A tryptophan on a target loop lies at the heart of this site, with side chains from separate stretches of the binder gathered around it. The target is an SMI1/KNR4 family protein from Actinomycetes, and its partner is an 87-residue minibinder. All structures and binding effects here are computed, not measured.

Target sequence: MKSLTAAGLRIVEGWTAPDGLVPPTVTGQAASCPSEEGRVEAMLDVLDPDLHENANADWYRLAVEGGLFSETDRRFLIAINPGPDRLARWHCVELQSEWDLMGKGAAGLLGSAPCRPEFAMLSLDGNVLCFATTWEHAISTSVLKAPHRSQVLRRWAEALTDGSMDDMGDPDQPPLSVAARRWLDNHRESSD

Starting binder: KKIRKLLKPLLENLKNDTKYYEEYYKDKDPEGGRKPKITPDDLEELIDSFEKDDDIDMKEVLELLMKYKGGFSDGMKRSLKLLKKKV

Modelled complex:
């Protein structure tokens, strides 16, 4: 958790996940969502001479424009993996005035190295997914509104409902198969 | 058998990854040094073989996919690693 503090993300204590949020494991496929599903993406070549600054700026612009958080409520969810063979779970964080998601202090929780991101973030209401990932020669940050409408994510979630991954979850959390079913049945795409 | 059902959606999603990465570098890499080692066409052939051959070794398929670089994200690799733990 020191890596979150170094990144400028304060853990919001006492937060509990509502039922029906997209499971963090499902969001691992977000970078595969086509533009037809409304994904907005910024990519940077790893040789960009201003990679660190541009990557942080791209994240902030996409997060604000996509509605991950607001100026008056800078809280959002972030997926944290409690161990190498465990499933991630949502934690609520608040963005501090000084922050750096791409720096050395964030490495380990937000990626494999500085400027090599790998993270998933979700708005408190679950309607905005912000995801960053690393490719061989590039890094990308993406925003996807209404992730419950994504066929890429839904197909993966449907596969996860068979329970094959449930033993990798925390015992104090709903099984992944149950959480995936609840998210699929949430029917947010059919809401008026 | 369960792992086979999990791998199918990941293979389909991998086509999107390789297509986006290839398109990003299409006009930005005139020397060709950033070309992905596996192409969308290669993935379609793998998917076709996977669907037609029930005897395909899932561990070998996953190891092959983890070996290839340049066409899909670290997020996809993480999902493939989760599946590999179940094979």
């Amino acid at each position: 958790m020191k890596s979150l503090t170094a990144a400028g993300l304060r853990i919001v204590e006492g937060w509990t996940a509502p039922d029906g949020l997209v499971p963090p494991t499902v969001t691992g496929q977000a970078a595969s969502c086509p533009s037809e599903e409304g994904r907005v993406e910024a990519m940077l070549d790893v040789l960009d001479p201003d990679l660190h600054e541009n990557a942080n700026a791209d994240w902030y612009r996409l997060a604000v424009e996509g509605g991950l958080f607001s100026e008056t409520d800078r809280r959002f969810l972030i997926a944290i993996n409690p161990g190498p063979d465990r499933l991630a779970r949502w934690h609520c964080v608040e963005l501090q005035s000084e922050w750096d998601l791409m720096g050395k202090g964030a490495a380990g929780l937000l990626g494999s190295a500085p400027c090599r991101p790998e993270f998933a973030m979700l708005s408190l209401d679950g309607n905005v997914l912000c995801f960053a990932t690393t490719w061989e020669h590039a890094i990308s940050t993406s925003v996807l509104k209404a992730p419950h409408r994504s066929q890429v994510l839904r197909r993966w979630a449907e596969a996860l409902t068979d329970g094959s991954m449930d033993d990798m979850g925390d015992p104090d959390q709903p099984p992944l198969s149950v959480a995936a079913r609840r998210w699929l049945d949430n029917h947010r795409e059919s809401s008026d | 058998k369960k792992i086979r059902k999990l791998l199918k959606p990941l293979l389909e999603n991998l086509k999107n990854d390789t297509k986006y990465y290839e398109e990003y570098y299409k006009d930005k890499d005139p020397e060709g040094g950033r070309k992905p080692k596996i192409t969308p066409d290669d993935l379609e052939e793998l998917i076709d073989s996977f669907e037609k051959d029930d005897d395909i070794d899932m561990k070998e398929v996953l190891e092959l996919l983890m070996k290839y670089k340049g066409g899909f994200s670290d997020g996809m690799k993480r999902s493939l690693k989760l599946l590999k733990k179940k094979v």

That tryptophan is the target's Trp135. The binder's helix 1 runs past it and the target's Trp156, while helix 4 reaches from target Thr134 to Met168. Each trial mutates the best binder so far, the incumbent.

## Trial 1: Tyr24 and Phe72

Mutating Tyr24 to Phe and Phe72 to Asp is predicted to impair binding severely. Tyr24 loses the hydroxyl that can bond to the backbone of target Asp45, and position 72, which grazed target Trp135, gains a charge. Either could hurt, but the variant cannot be placed reliably on the target. The starting design stays.

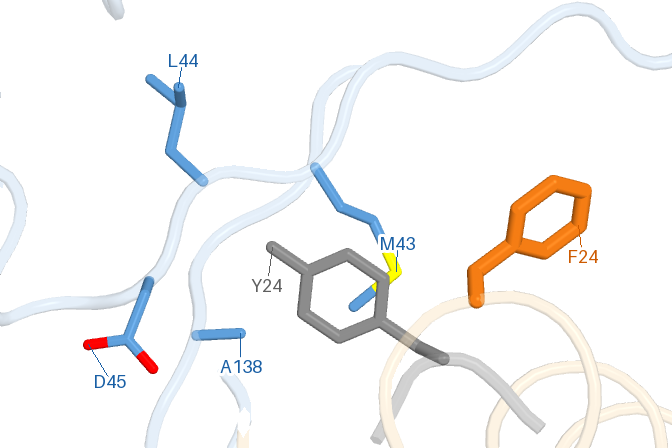
Tyr24 to Phe, overlaid on the earlier pose, with the old side chain gray, the new one orange, and target residues including Met43 and Asp45 blue. Throughout, dashed lines are the polar contacts of just the one model drawn; only those that persist from model to model count as bonds in the text.

## Trial 2: Asn13 and Lys86

Asn13 to Ile with Lys86 to Tyr is predicted to impair binding and is dropped. Ile13 offers only nonpolar contact where Asn13 hydrogen-bonded to target Gln29 and Arg155. Tyr86 trades a salt bridge with target Asp167 for a hydrogen bond and loses the bond to Ser164's backbone. Both sacrifice polar interactions, so either may be responsible.

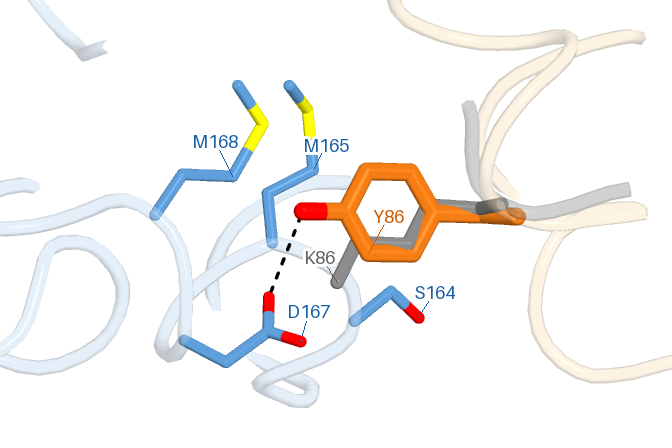
Lys86 to Tyr beside target Ser164, Met165, Asp167 and Met168.

## Trial 3: Pro9 and Lys15

Together, Pro9 to Val and Lys15 to Val are predicted to improve binding, and both enter the incumbent. Pro9 rested against target Arg155, whereas Val9 meets Trp156, a good partner for a nonpolar side chain. Arg155 loses its bond to binder Asn13 but forms a salt bridge with binder Glu12.

Removing proline may also steady helix 1 by restoring a backbone NH. Position 15 has no lasting target contact either way, though its contribution cannot be separated out.

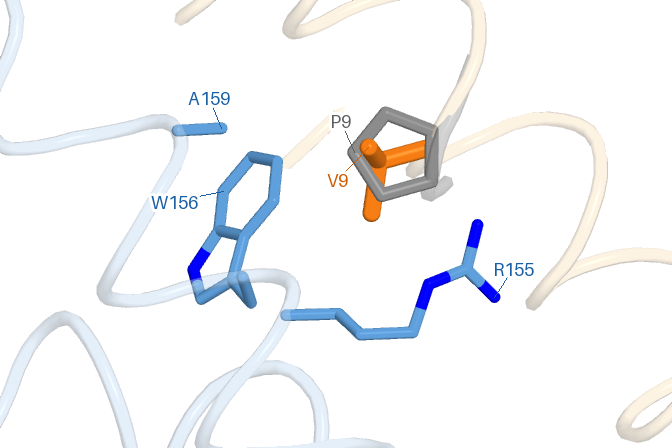
Pro9 to Val near target Arg155, Trp156 and Ala159.

## Trial 4: Lys2

Lys2 to Ser leaves predicted binding about the same, so lysine stays. Serine gives up contact with target Ser164 but still hydrogen-bonds to Asp162, which may be enough at this edge of the interface.

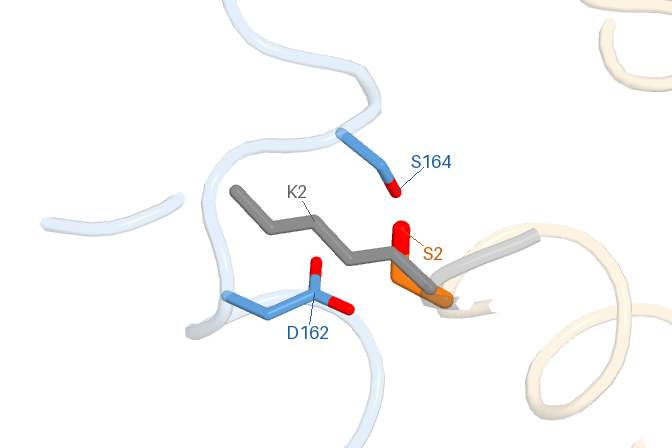
Lys2 to Ser with target Asp162 and Ser164.

## Trial 5: Asp17

Changing Asp17 to Leu makes little difference to modelled binding, and the incumbent holds. Leucine cannot hydrogen-bond to target Ser32 as aspartate did, but it stays against Trp135 and reaches Ala31. The added nonpolar contact may offset the lost bond.

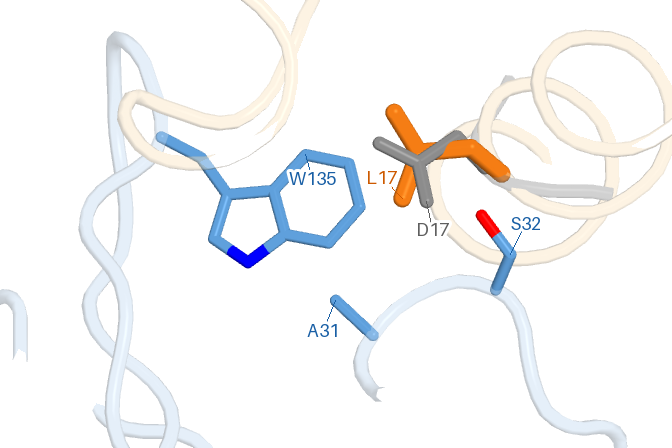
Asp17 to Leu among target Ala31, Ser32 and Trp135.

## Trial 6: Arg78

Arg78 to Glu is predicted to be roughly neutral and is not kept. Neither side chain engages the target consistently, which probably explains why even a charge reversal is tolerated here on helix 4.

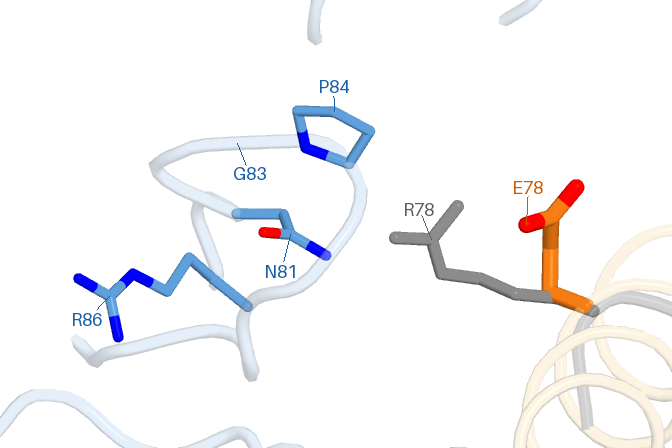
Arg78 to Glu near target Asn81 and Arg86.

## Trial 7: Leu10

Mutating Leu10 to Asn hardly shifts predicted binding, so leucine remains. Leucine lay against target Trp156, while asparagine only brushes that ring and Gln29. This particular hydrophobic contact on helix 1 appears dispensable.

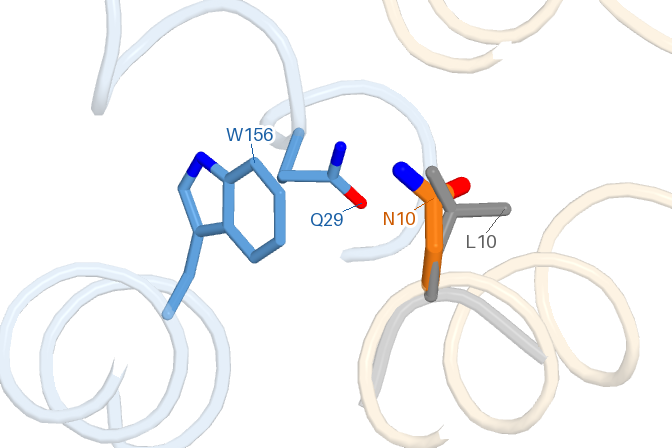
Leu10 to Asn beside target Gln29 and Trp156.

## Trial 8: Met76

Met76 to Gln is predicted to improve binding and is carried forward. From helix 4, methionine simply leaned on target Gln29. Glutamine has a similar reach, but its amide hydrogen-bonds to both Gln29 and Ser32. With no other mutation involved, a better match to this polar patch is the likely explanation.

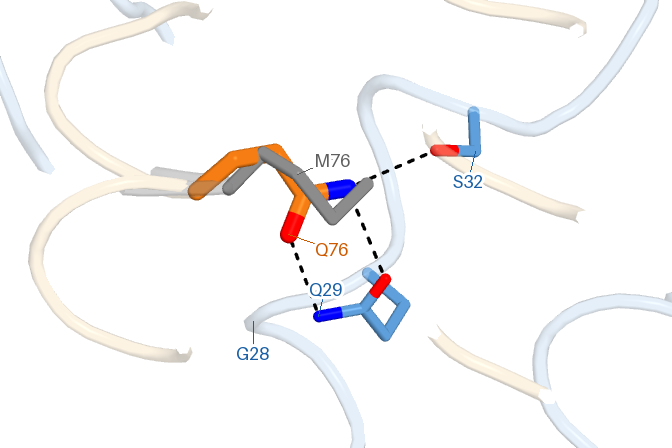
Met76 to Gln with target Gly28, Gln29 and Ser32.

## Trial 9: Leu83

Leu83 to Trp is predicted to impair binding sharply and is discarded. Both side chains only skim target Met165, so the local contacts do not explain the result. Elsewhere, binder Leu6 loses Met165 and binder Tyr25 loses target Asp45. Perhaps the bulky ring disturbs how the helices sit.

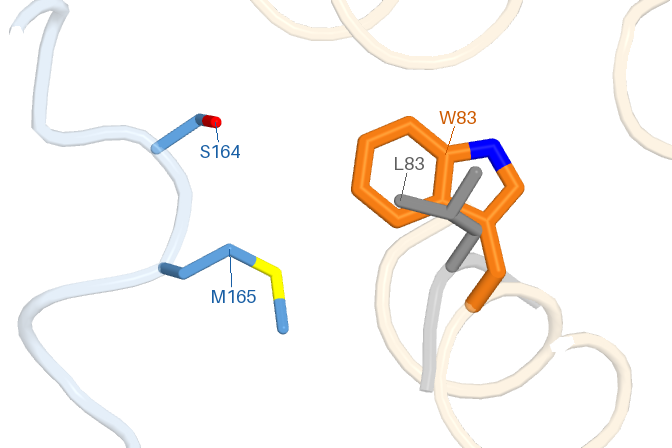
Leu83 to Trp near target Ser164 and Met165.

## Trial 10: Arg78

With Arg78 to Ala, computed binding is essentially unchanged, and the incumbent stands. Trimming the side chain removes only a glancing contact with target Asn81, again suggesting that this position contributes little.

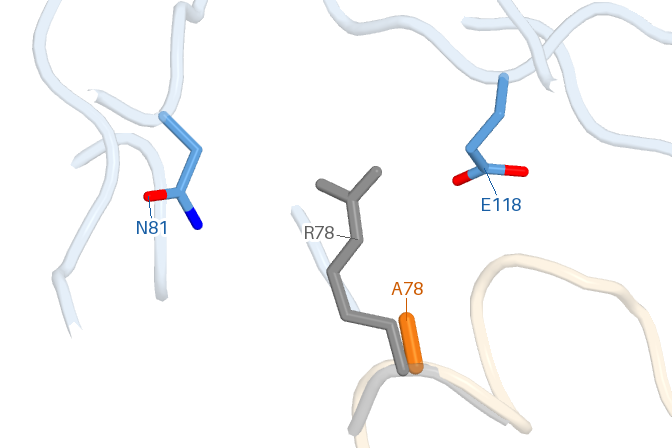
Arg78 to Ala with target Asn81 and Glu118.

## Trial 11: Leu6 and Asn13

Pairing Leu6 to Tyr with Asn13 to Gln is predicted to impair binding greatly, and neither is kept. Leu6 nestled among target Trp156, Ala159, Leu160 and Met165, and the larger tyrosine no longer meets Met165. Gln13 reaches target Val152 and Trp156 but forfeits asparagine's hydrogen bonds to Gln29 and Ser32.

Both variants that replace Asn13 lose its Gln29 bond and fare worse. That suggests the bond matters, although each carries a second mutation.

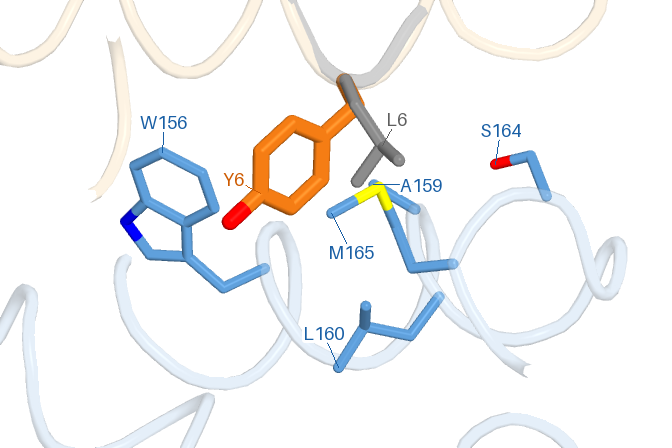
Leu6 to Tyr among target Trp156, Ala159, Leu160 and Met165.

## Trial 12: Val9 and Tyr21

Val9 to Ile plus Tyr21 to Glu leaves predicted binding about level, so the incumbent stays. Isoleucine, another branched nonpolar residue, preserves valine's contacts with target Arg155 and Trp156. Glu21 still touches target Trp135 but loses tyrosine's contact with Met43 and its bond to the His137 backbone, at no evident net cost.

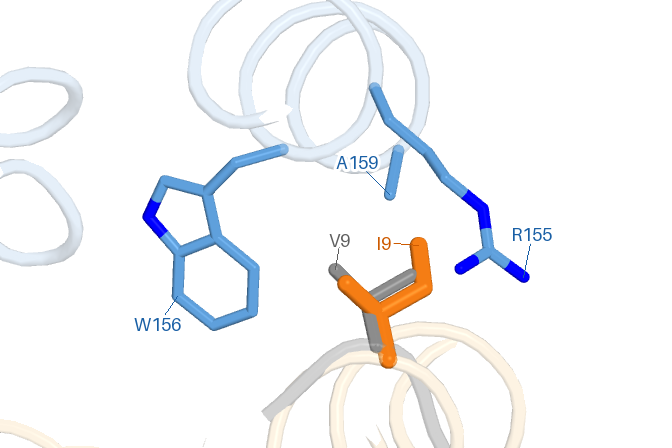
Val9 to Ile beside target Arg155, Trp156 and Ala159.

## Trial 13: Asp74 and Leu82

Asp74 to Asn and Leu82 to Thr together have little predicted effect and are not adopted. Position 74 bonds to target Thr134 backbone to backbone, which asparagine does too, and Thr82 keeps leucine's contact with target Met168. These surviving interactions may explain the tolerance.

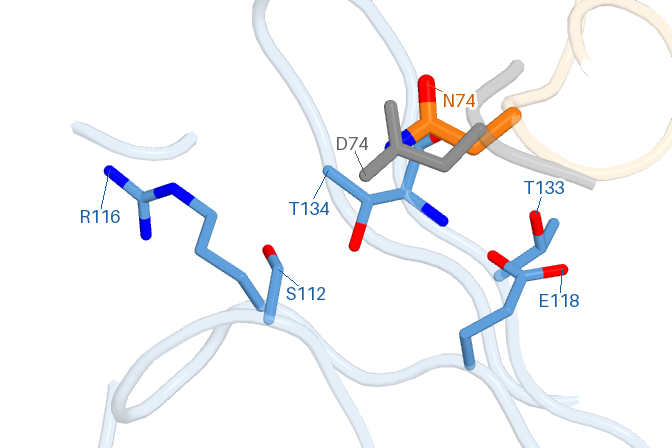
Asp74 to Asn near target Glu118, Thr133 and Thr134.

## Trial 14: Glu12

Mutating Glu12 to Tyr scarcely alters modelled binding, so glutamate is retained. The salt bridge to target Arg155 disappears, and tyrosine finds no stable partner. That bridge arrived with the gain in trial 3, yet it seems not to be essential.

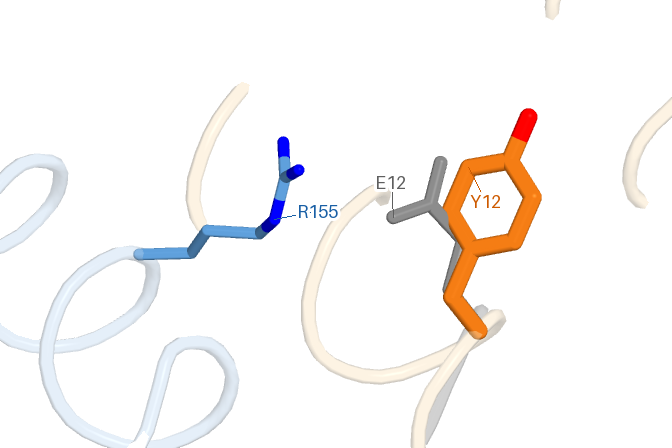
Glu12 to Tyr beside target Arg155.

## Trial 15: Tyr20 and Tyr21

Tyr20 to Gly with Tyr21 to Glu is predicted to leave binding much as it is, and the incumbent remains. Position 20 lets go of target Pro34, while Glu21 keeps only Trp135. As in trial 12, binder Tyr25 loses its bond to target Asp45, so that loss alone is unlikely to explain trials 9 and 11.

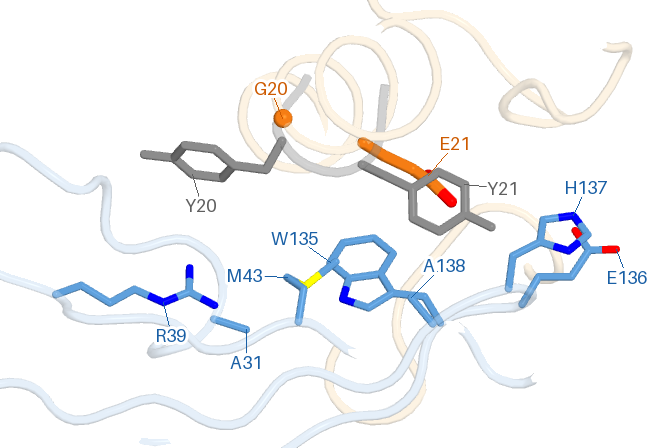
Tyr20 to Gly and Tyr21 to Glu near target Met43, Trp135 and His137.

## What this target wants

The best design carries Pro9 to Val, Lys15 to Val and Met76 to Gln, and is predicted to bind far better than the starting one.

Final binder: KKIRKLLKVLLENLVNDTKYYEEYYKDKDPEGGRKPKITPDDLEELIDSFEKDDDIDMKEVLELLMKYKGGFSDGQKRSLKLLKKKV

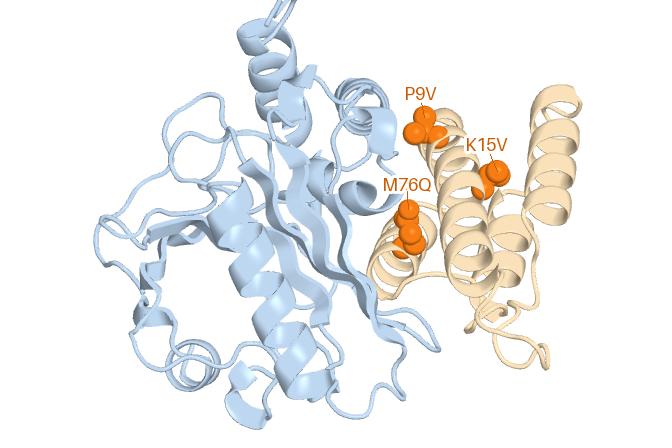
The final complex, with the target pale blue, the binder pale orange, and side chains that differ from the start as orange spheres.

The predictions favor hydrogen-bonding side chains opposite target Gln29 and Ser32. Binder Gln76 is the clearest case, with Asn13 supported less directly. Around target Trp156 they favor modest nonpolar residues: leucine at binder position 6 and valine or isoleucine at 9, though this evidence comes from paired mutations.

In the modelled complex, the backbone of binder residues 74 and 75 holds target Glu118, Thr133 and Thr134. Binder Arg34, Lys85 and Lys86 supply positive charges for target Asp45, Asp85 and Asp167, respectively, although no trial isolates these salt bridges.

Binder positions 2, 10, 12, 17, 20, 21, 74, 78 and 82 tolerate the substitutions tried. The predictions argue against tryptophan at 83, and against the pairs Phe24 with Asp72, Ile13 with Tyr86, and Tyr6 with Gln13.